Scientist: The target is a halobacterial output domain-containing protein from Halobaculum.

Target sequence: MADGSDEDGSCGDDEIAHAQYDWSSTAPSIAVVETLALAFGREAATLEPLFDAVDPDALDAFFQSESVTESATEVVVTFTVAGRRVTVRGGGGVLVRSNSDDE

Starting binder: VTLELERDGEIVAEISVDIDEENRSLSVTVELFNPEGLSPREVIRLIEMLFGWAIRRLRERGLDDLIEPAERRFDEMLDMFRALAAA

Predicted starting complex, target first:
């Protein structure tokens, strides 16, 4: 009778926004800002929320470097911005997900 | 601030920077969960990403006296991983 379905436990697809970019043509920092704008609706997402979490110039350099672009294994970096989890993939994917699992 | 590096769906590293304004301290932590899935050059890049943020944050909070110690700590960590990358 101890069947462990948690009444508040919600895992999995809390995706708010997802976009695909080409790092050779779009800076990852701009991609994150644009994807956050999608996640928050049309209210202006600015670089300021990104600055609260990471250095945007360093983010750009990371995903545009030869070590990442030439890697056979996709590198993925995850961090939190403005209360959302942001995942940036070496292959160009940017995903914004809810940071809370319990609602 | 925490950055998580993933490879093949597995978290391989986590890098955190914490600034404690009350104690006027900065801490930088690197955890390696799967060294075989990790490149020292990738860790260097993640540390650099947090370094710029940390310096900017210290200036914003009026903790300018911590900037030099922070730069030395980040340089020490970068040099360690640069040596690993060259080996």
């Amino acid at each position: 009778m101890a069947d462990g379905s948690d009444e508040d436990g919600s895992c999995g697809d809390d995706e708010i926004a997802h976009a695909q970019y080409d790092w050779s043509s779009t800076a990852p920092s701009i991609a994150v800002v644009e994807t956050l704008a999608l996640a928050f609706g049309r209210e202006a997402a600015t670089l300021e929320p990104l600055f609260d979490a990471v250095d945007p110039d360093a983010l750009d350099a990371f995903f545009q470097s030869e070590s990442v672009t030439e890697s056979a294994t996709e590198v993925v970096v995850t961090f939190t911005v403005a209360g959302r989890r942001v995942t940036v993939r070496g292959g160009g994917g940017v995903l914004v997900r809810s940071n809370s699992d319990d609602e | 601030v925490t950055l998580e590096l993933e490879r093949d769906g597995e978290i391989v590293a986590e890098i955190s920077v914490d600034i404690d304004e009350e104690n006027r301290s900065l801490s930088v932590t690197v955890e390696l969960f799967n060294p075989e899935g990790l490149s020292p050059r990738e860790v260097i890049r993640l540390i650099e990403m947090l370094f710029g943020w940390a310096i900017r944050r210290l200036r914003e909070r009026g903790l300018d006296d911590l900037i030099e110690p922070a730069e030395r700590r980040f340089d020490e960590m970068l040099d360690m991983f640069r040596a690993l990358a060259a080996a």

Colleague: All structures and outcomes here are a model's predictions, plausible but untested by experiment.

Scientist: What does E42→W/R45→M/L46→D/W53→Y do to the binder?

Colleague: It is inferior by the score, so the starting design remains the baseline. Originally, binder R45 and L46 lie against target F62, while W53 covers target D52, A53 and V54. The variant has no reliable placement. An aspartate facing a hydrophobic patch could be costly, but no mutation is isolated.

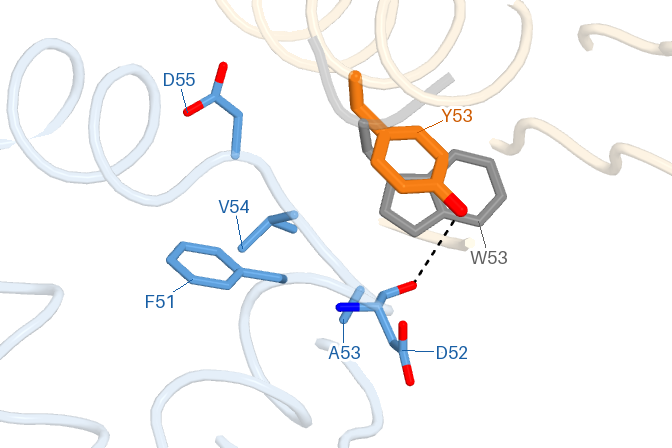
W53→Y near target F51 through D55, with the old side chain gray, the new one orange and target residues blue. These views use one predicted model apiece and draw its polar contacts as dashes; the text follows the consensus of the predictions, so the two can differ.

Scientist: And W53→A alone?

Colleague: That is superior by the score and becomes the baseline. Alanine gives up tryptophan's hydrogen bonds to the backbone of target F51 and D52, touching just target V54. Binder R57 loses its salt bridge to target D52, but binder L5 now reaches target F62 and V75. Removing the bulky ring may let the binder settle differently.

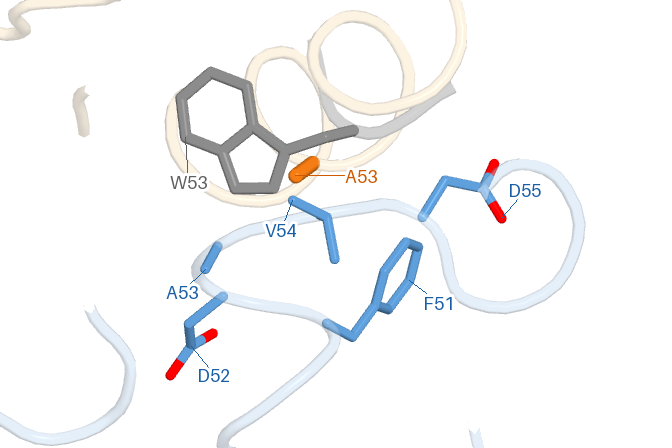
W53→A beside target F51 through D55.

Scientist: What about E6→W, in the binder's first strand?

Colleague: The score is essentially unchanged, and the baseline stays. Both residues pair their backbone with target V76. Tryptophan also leans against that valine, with no evident benefit.

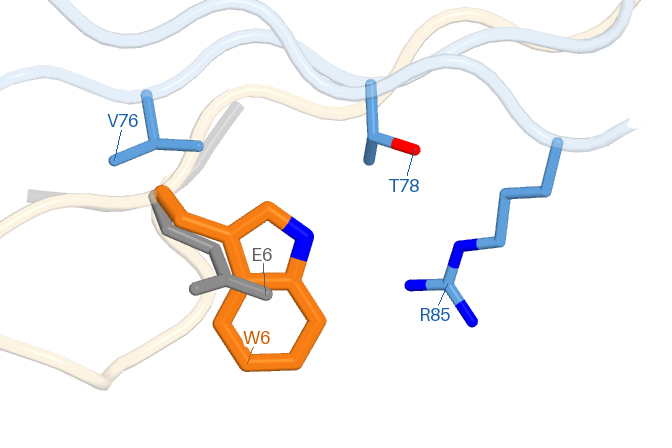
E6→W with target V76, T78 and R85.

Scientist: How does V1→Q/R45→D/M77→L/L78→F compare?

Colleague: It ties with the baseline and is not kept. Binder position 1 trades contact with target A53 for a backbone hydrogen bond to target T80. Binder D45 touches target F62 as arginine did, despite the reversed charge. Binder positions 77 and 78, in the second helix, make no lasting target contact either way.

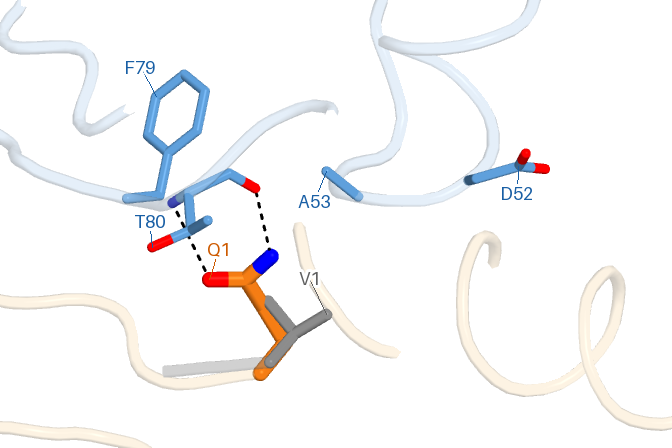
V1→Q with target D52, A53, F79 and T80.

Scientist: Suppose the step is A53→E.

Colleague: By the score, it is far inferior. Alanine sits against target V54; with glutamate, the model cannot settle on a complex. A negative charge probably suits neither that valine nor the flanking target aspartates, D52 and D55. Size alone is an unlikely cause, since tryptophan was accommodated.

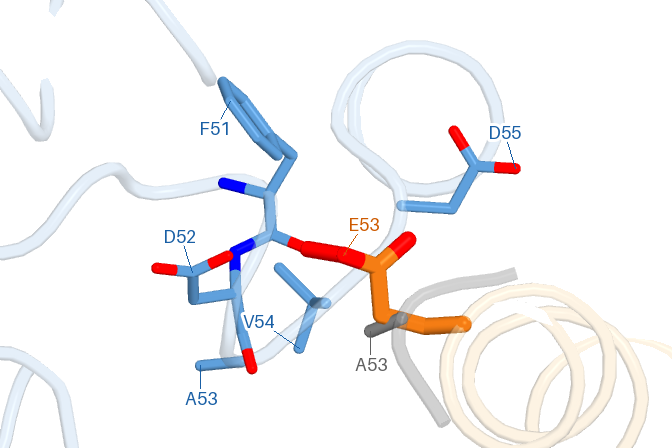
A53→E beside target F51 through D55.

Scientist: What happens with E4→P?

Colleague: The result is far inferior by the score. Binder E4 pairs its backbone with target T78, whereas proline only grazes that strand, and binder V1 loses target A53. Proline has no amide hydrogen and fits strands poorly, which likely disrupts the pairing.

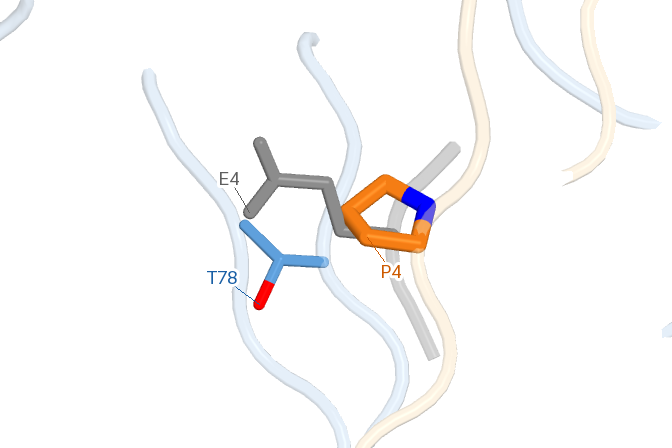
E4→P opposite target T78.

Scientist: And L3→N/A53→Y?

Colleague: That pair is far inferior by the score. Binder L3 rests on target V77 and binder A53 on target V54, but the variant has no dependable docked position. A polar amide and a large ring replace nonpolar side chains facing valines, and either could be responsible.

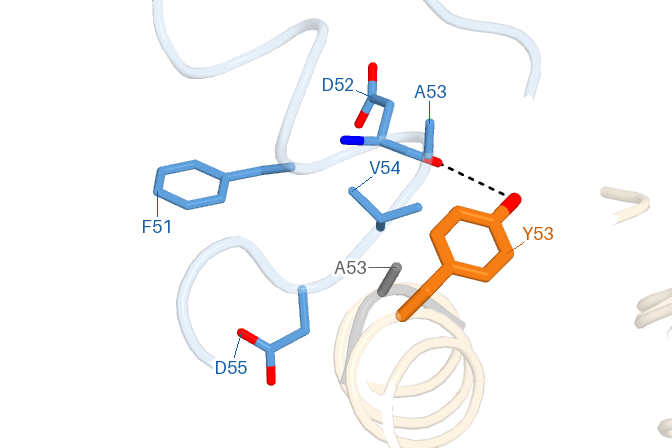
A53→Y beside target F51 through D55.

Scientist: Next is M49→L, in the binder's first helix.

Colleague: It scores level with the baseline, so methionine stays. Leucine keeps target V54, A58 and L59 and the backbone bond to target D55, but misses target F62. Binder R7 also shifts from target T73 to V75. Either hydrophobic side chain seems adequate here.

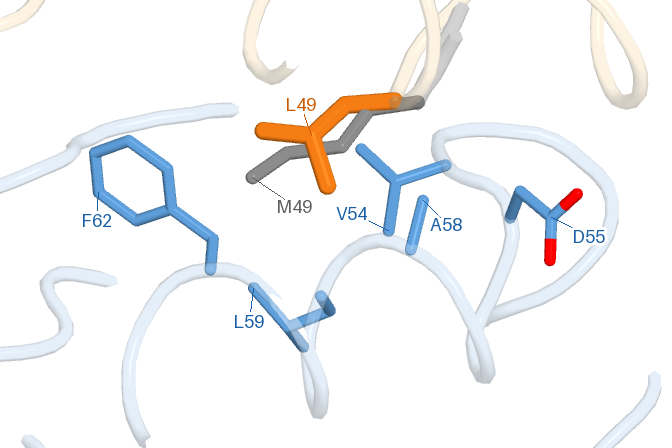
M49→L among target V54, D55, A58, L59 and F62.

Scientist: What comes of E6→M/E42→Y/L46→F/E48→R?

Colleague: A design far inferior by the score. Binder Y42 extends from target F62 to S67 and V68, while F46 only brushes the F62 that leucine sat against. Binder position 6 keeps its strand pairing and 48 remains peripheral. The new rings may crowd the helix's footing, though the contacts do not establish that.

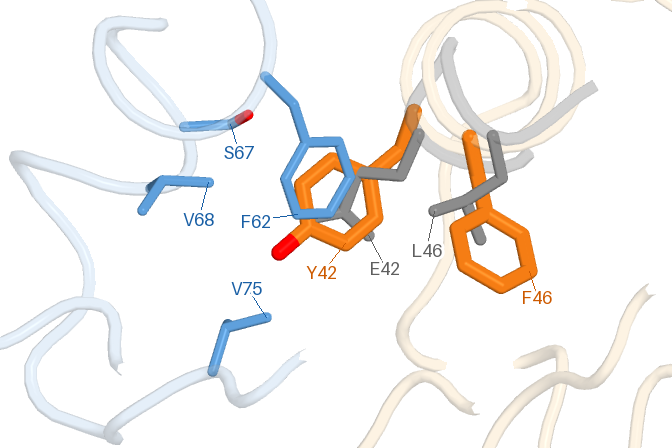
E42→Y and L46→F with target F62, S67, V68 and V75.

Scientist: How about R56→N/R57→Y?

Colleague: This step is inferior by the score. Binder N56 still touches target F51, but Y57 loses arginine's contact with target D52, and binder R7 drops its hydrogen bond to target T73. Removing positive charges beside an acidic stretch is a plausible cause.

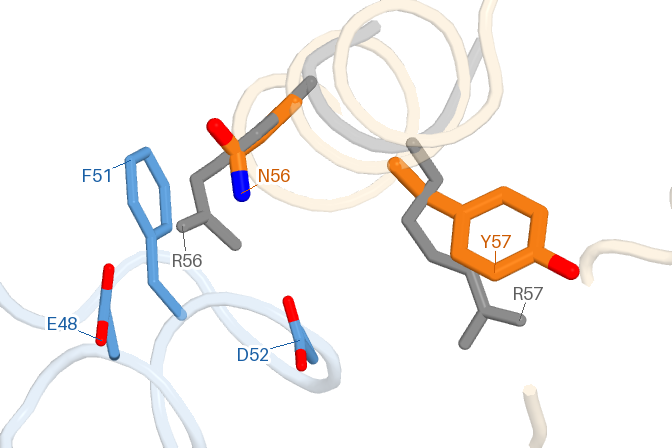
R56→N and R57→Y with target E48, F51 and D52.

Scientist: And E4→R/E6→D/R7→F/A53→K?

Colleague: Far inferior by the score, with no trustworthy arrangement of the chains. In the baseline, binder positions 4, 6 and 7 run along target T78, V76 and T73. Phenylalanine cannot make arginine's side-chain hydrogen bond, aspartate is a poor strand former, and lysine brings charge toward target V54. Their effects cannot be separated.

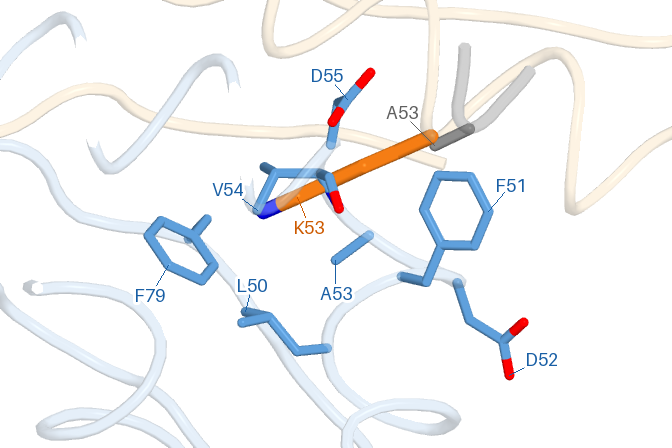
A53→K, with the variant overlaid on the baseline's pose, near target L50 through D55 and F79.

Scientist: What does E4→R/E6→W/R45→Y/E60→R give?

Colleague: It is superior by the score, and all four mutations enter the baseline. Binder R4 and W6 preserve the strand pairing, with W6 also covering target V76 and T78 and hydrogen-bonding to T78. Binder Y45 spreads from target F62 to A61 and S65, although binder L46 loses F62. Binder R60 replaces a like-charge encounter with target D52 by a salt bridge.

Scientist: Can any one mutation take the credit?

Colleague: No. E6→W was neutral alone, suggesting the gain needs at least one of the others.

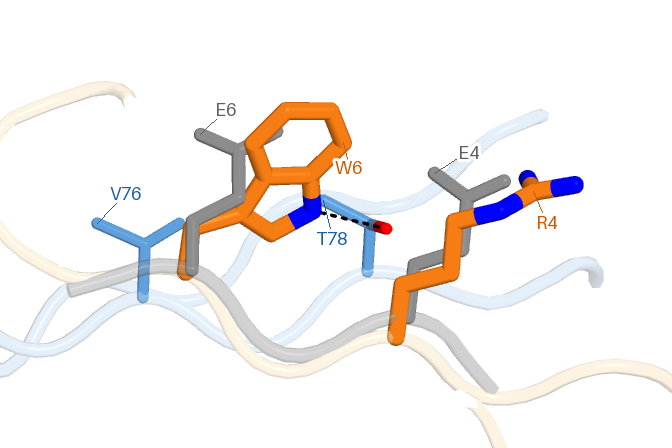
E6→W and E4→R with target V76 and T78.

Scientist: Now E48→R by itself?

Colleague: The score hardly moves, so it is not adopted. Either side chain only skims target D55 and A58, and arginine forms no salt bridge. Binder M49 picks up target V54 without apparent benefit.

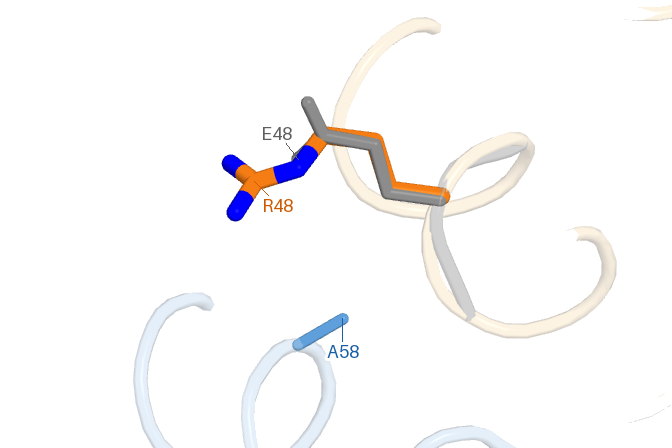
E48→R near target A58.

Scientist: And E48→K?

Colleague: Another tie by the score. Lysine has the same glancing contacts as glutamate, so charge seems unimportant at this edge of the interface.

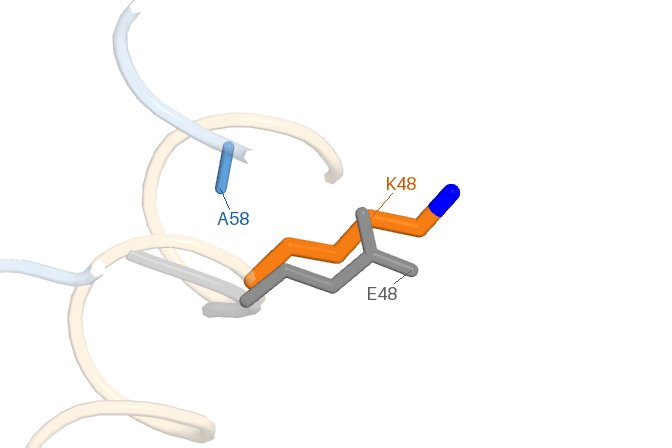
E48→K near target A58.

Scientist: Where does T2→V/W6→T/E42→N/R57→H land?

Colleague: It is far inferior by the score. Binder T6 retains the backbone pairing but loses tryptophan's side-chain contacts with target V76 and T78. Binder H57 loses a faint contact with target D52, and position 2 stays marginal. Binder N42 touches target F62 and hydrogen-bonds to target S67, evidently without compensating. Uncovering the target strand may contribute to the drop.

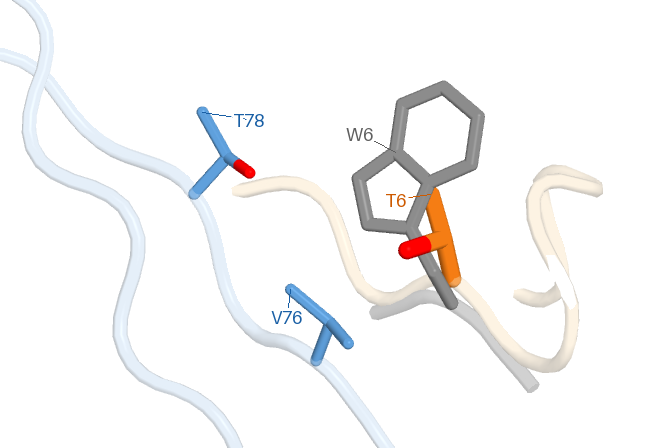
W6→T with target V76 and T78.

Scientist: What about T2→Y/R4→Y/M49→Y/L50→V?

Colleague: By the score it is far inferior, and the docking becomes uncertain. Binder T2 and L50 have only light contacts, and R4 pairs through its backbone, but M49 nestles among target A58, L59 and F62. A rigid tyrosine may not fit where methionine and leucine did, though it is not tested alone.

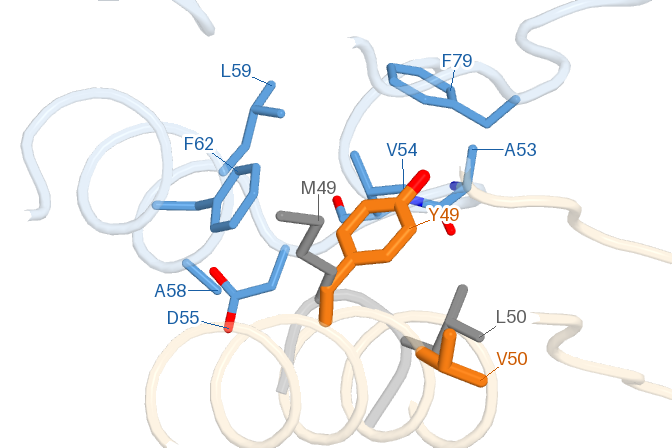
M49→Y and L50→V, with the variant overlaid on the baseline's pose, near target A53, V54, D55, A58, L59, F62 and F79.

Scientist: And T2→D/R4→S?

Colleague: That is inferior by the score. Binder D2 remains marginal and S4 still pairs with target T78, but binder W6 no longer rests against T78. The contacts explain little else; both replacements favor strands less and may loosen this segment.

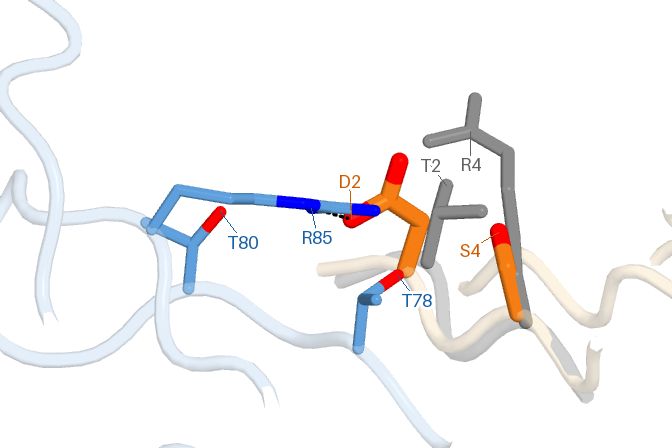
R4→S and T2→D with target T78, T80 and R85.

Scientist: How does V1→N/L3→I fare?

Colleague: It is superior by the score, and both mutations join the baseline. Where valine only grazed target A53, binder N1 hydrogen-bonds to its backbone. Binder position 3 moves from target V77 to V54, and binder M49 gains both valines. A polar tip and a strand-favoring isoleucine may together improve the fit.

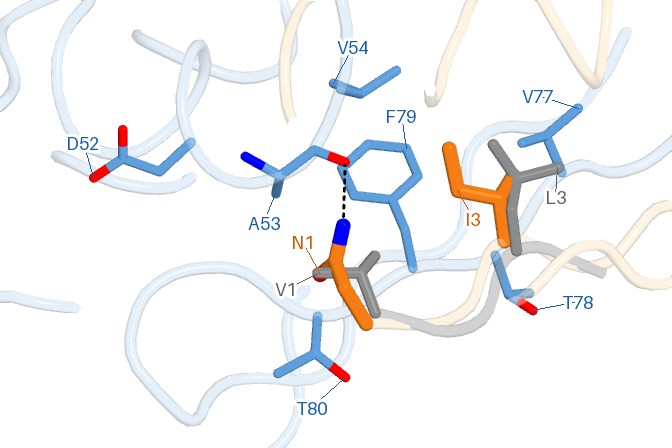
L3→I and V1→N with target D52 through V54 and V77 through T80.

Scientist: And S25→T/E48→R?

Colleague: The score is about even, so the baseline stands. Binder position 25, in the third strand, stays clear of the target, and 48 still only skirts target D55 and A58. Binder M49 loses target V77 with little apparent cost.

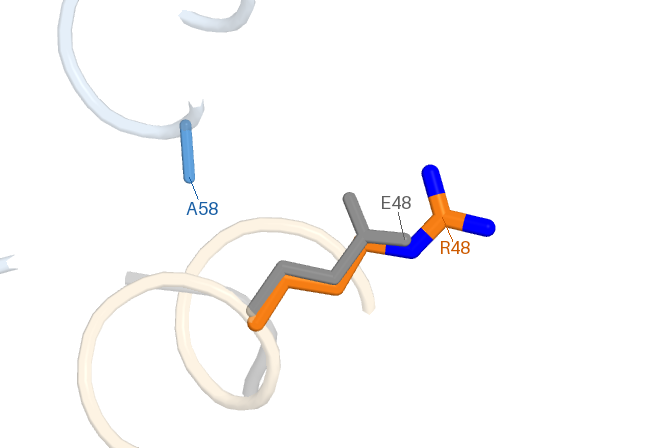
E48→R near target A58.

Scientist: Which design is best overall?

Colleague: The one carrying V1→N/L3→I/E4→R/E6→W/R45→Y/W53→A/E60→R. It is far superior to the start by the score, and its interface is predicted with confidence.

Final binder: NTIRLWRDGEIVAEISVDIDEENRSLSVTVELFNPEGLSPREVIYLIEMLFGAAIRRLRRRGLDDLIEPAERRFDEMLDMFRALAAA

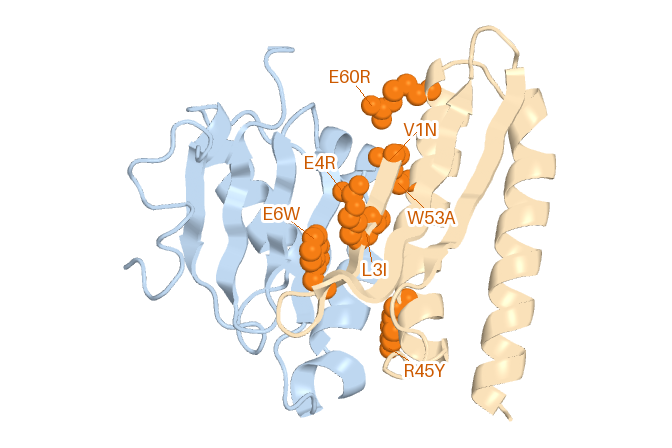
The final complex, with the target pale blue, the binder pale orange and side chains that differ from the start as orange spheres.

Scientist: So what does this target want from a binder?

Colleague: The predictions favor a strand and a helix working together. Binder positions 4, 6 and 8 pair their backbones with target T78, V76 and E74. Hydrophobic residues at 3 and 5 meet target V54, F62 and V75, while polar ones at 1 and 7 hydrogen-bond to target A53 and T73. Tryptophan at 6 covers the target strand, though it appears useful only in combination.

On the binder's helix, they favor methionine or leucine at 49, against target V54, A58 and L59, and a small alanine at 53. The best design also has tyrosine at 45 over target F62, and arginines at 56, 57 and 60 beside target F51 and D52. Charge at 48 matters little.

The clearest things to avoid, by these predictions, are proline at binder position 4 and glutamate at 53. Combined mutations also caution against a polar residue at 3, tyrosine at 49 or 53, lysine at 53, and replacing both R56 and R57 with uncharged residues.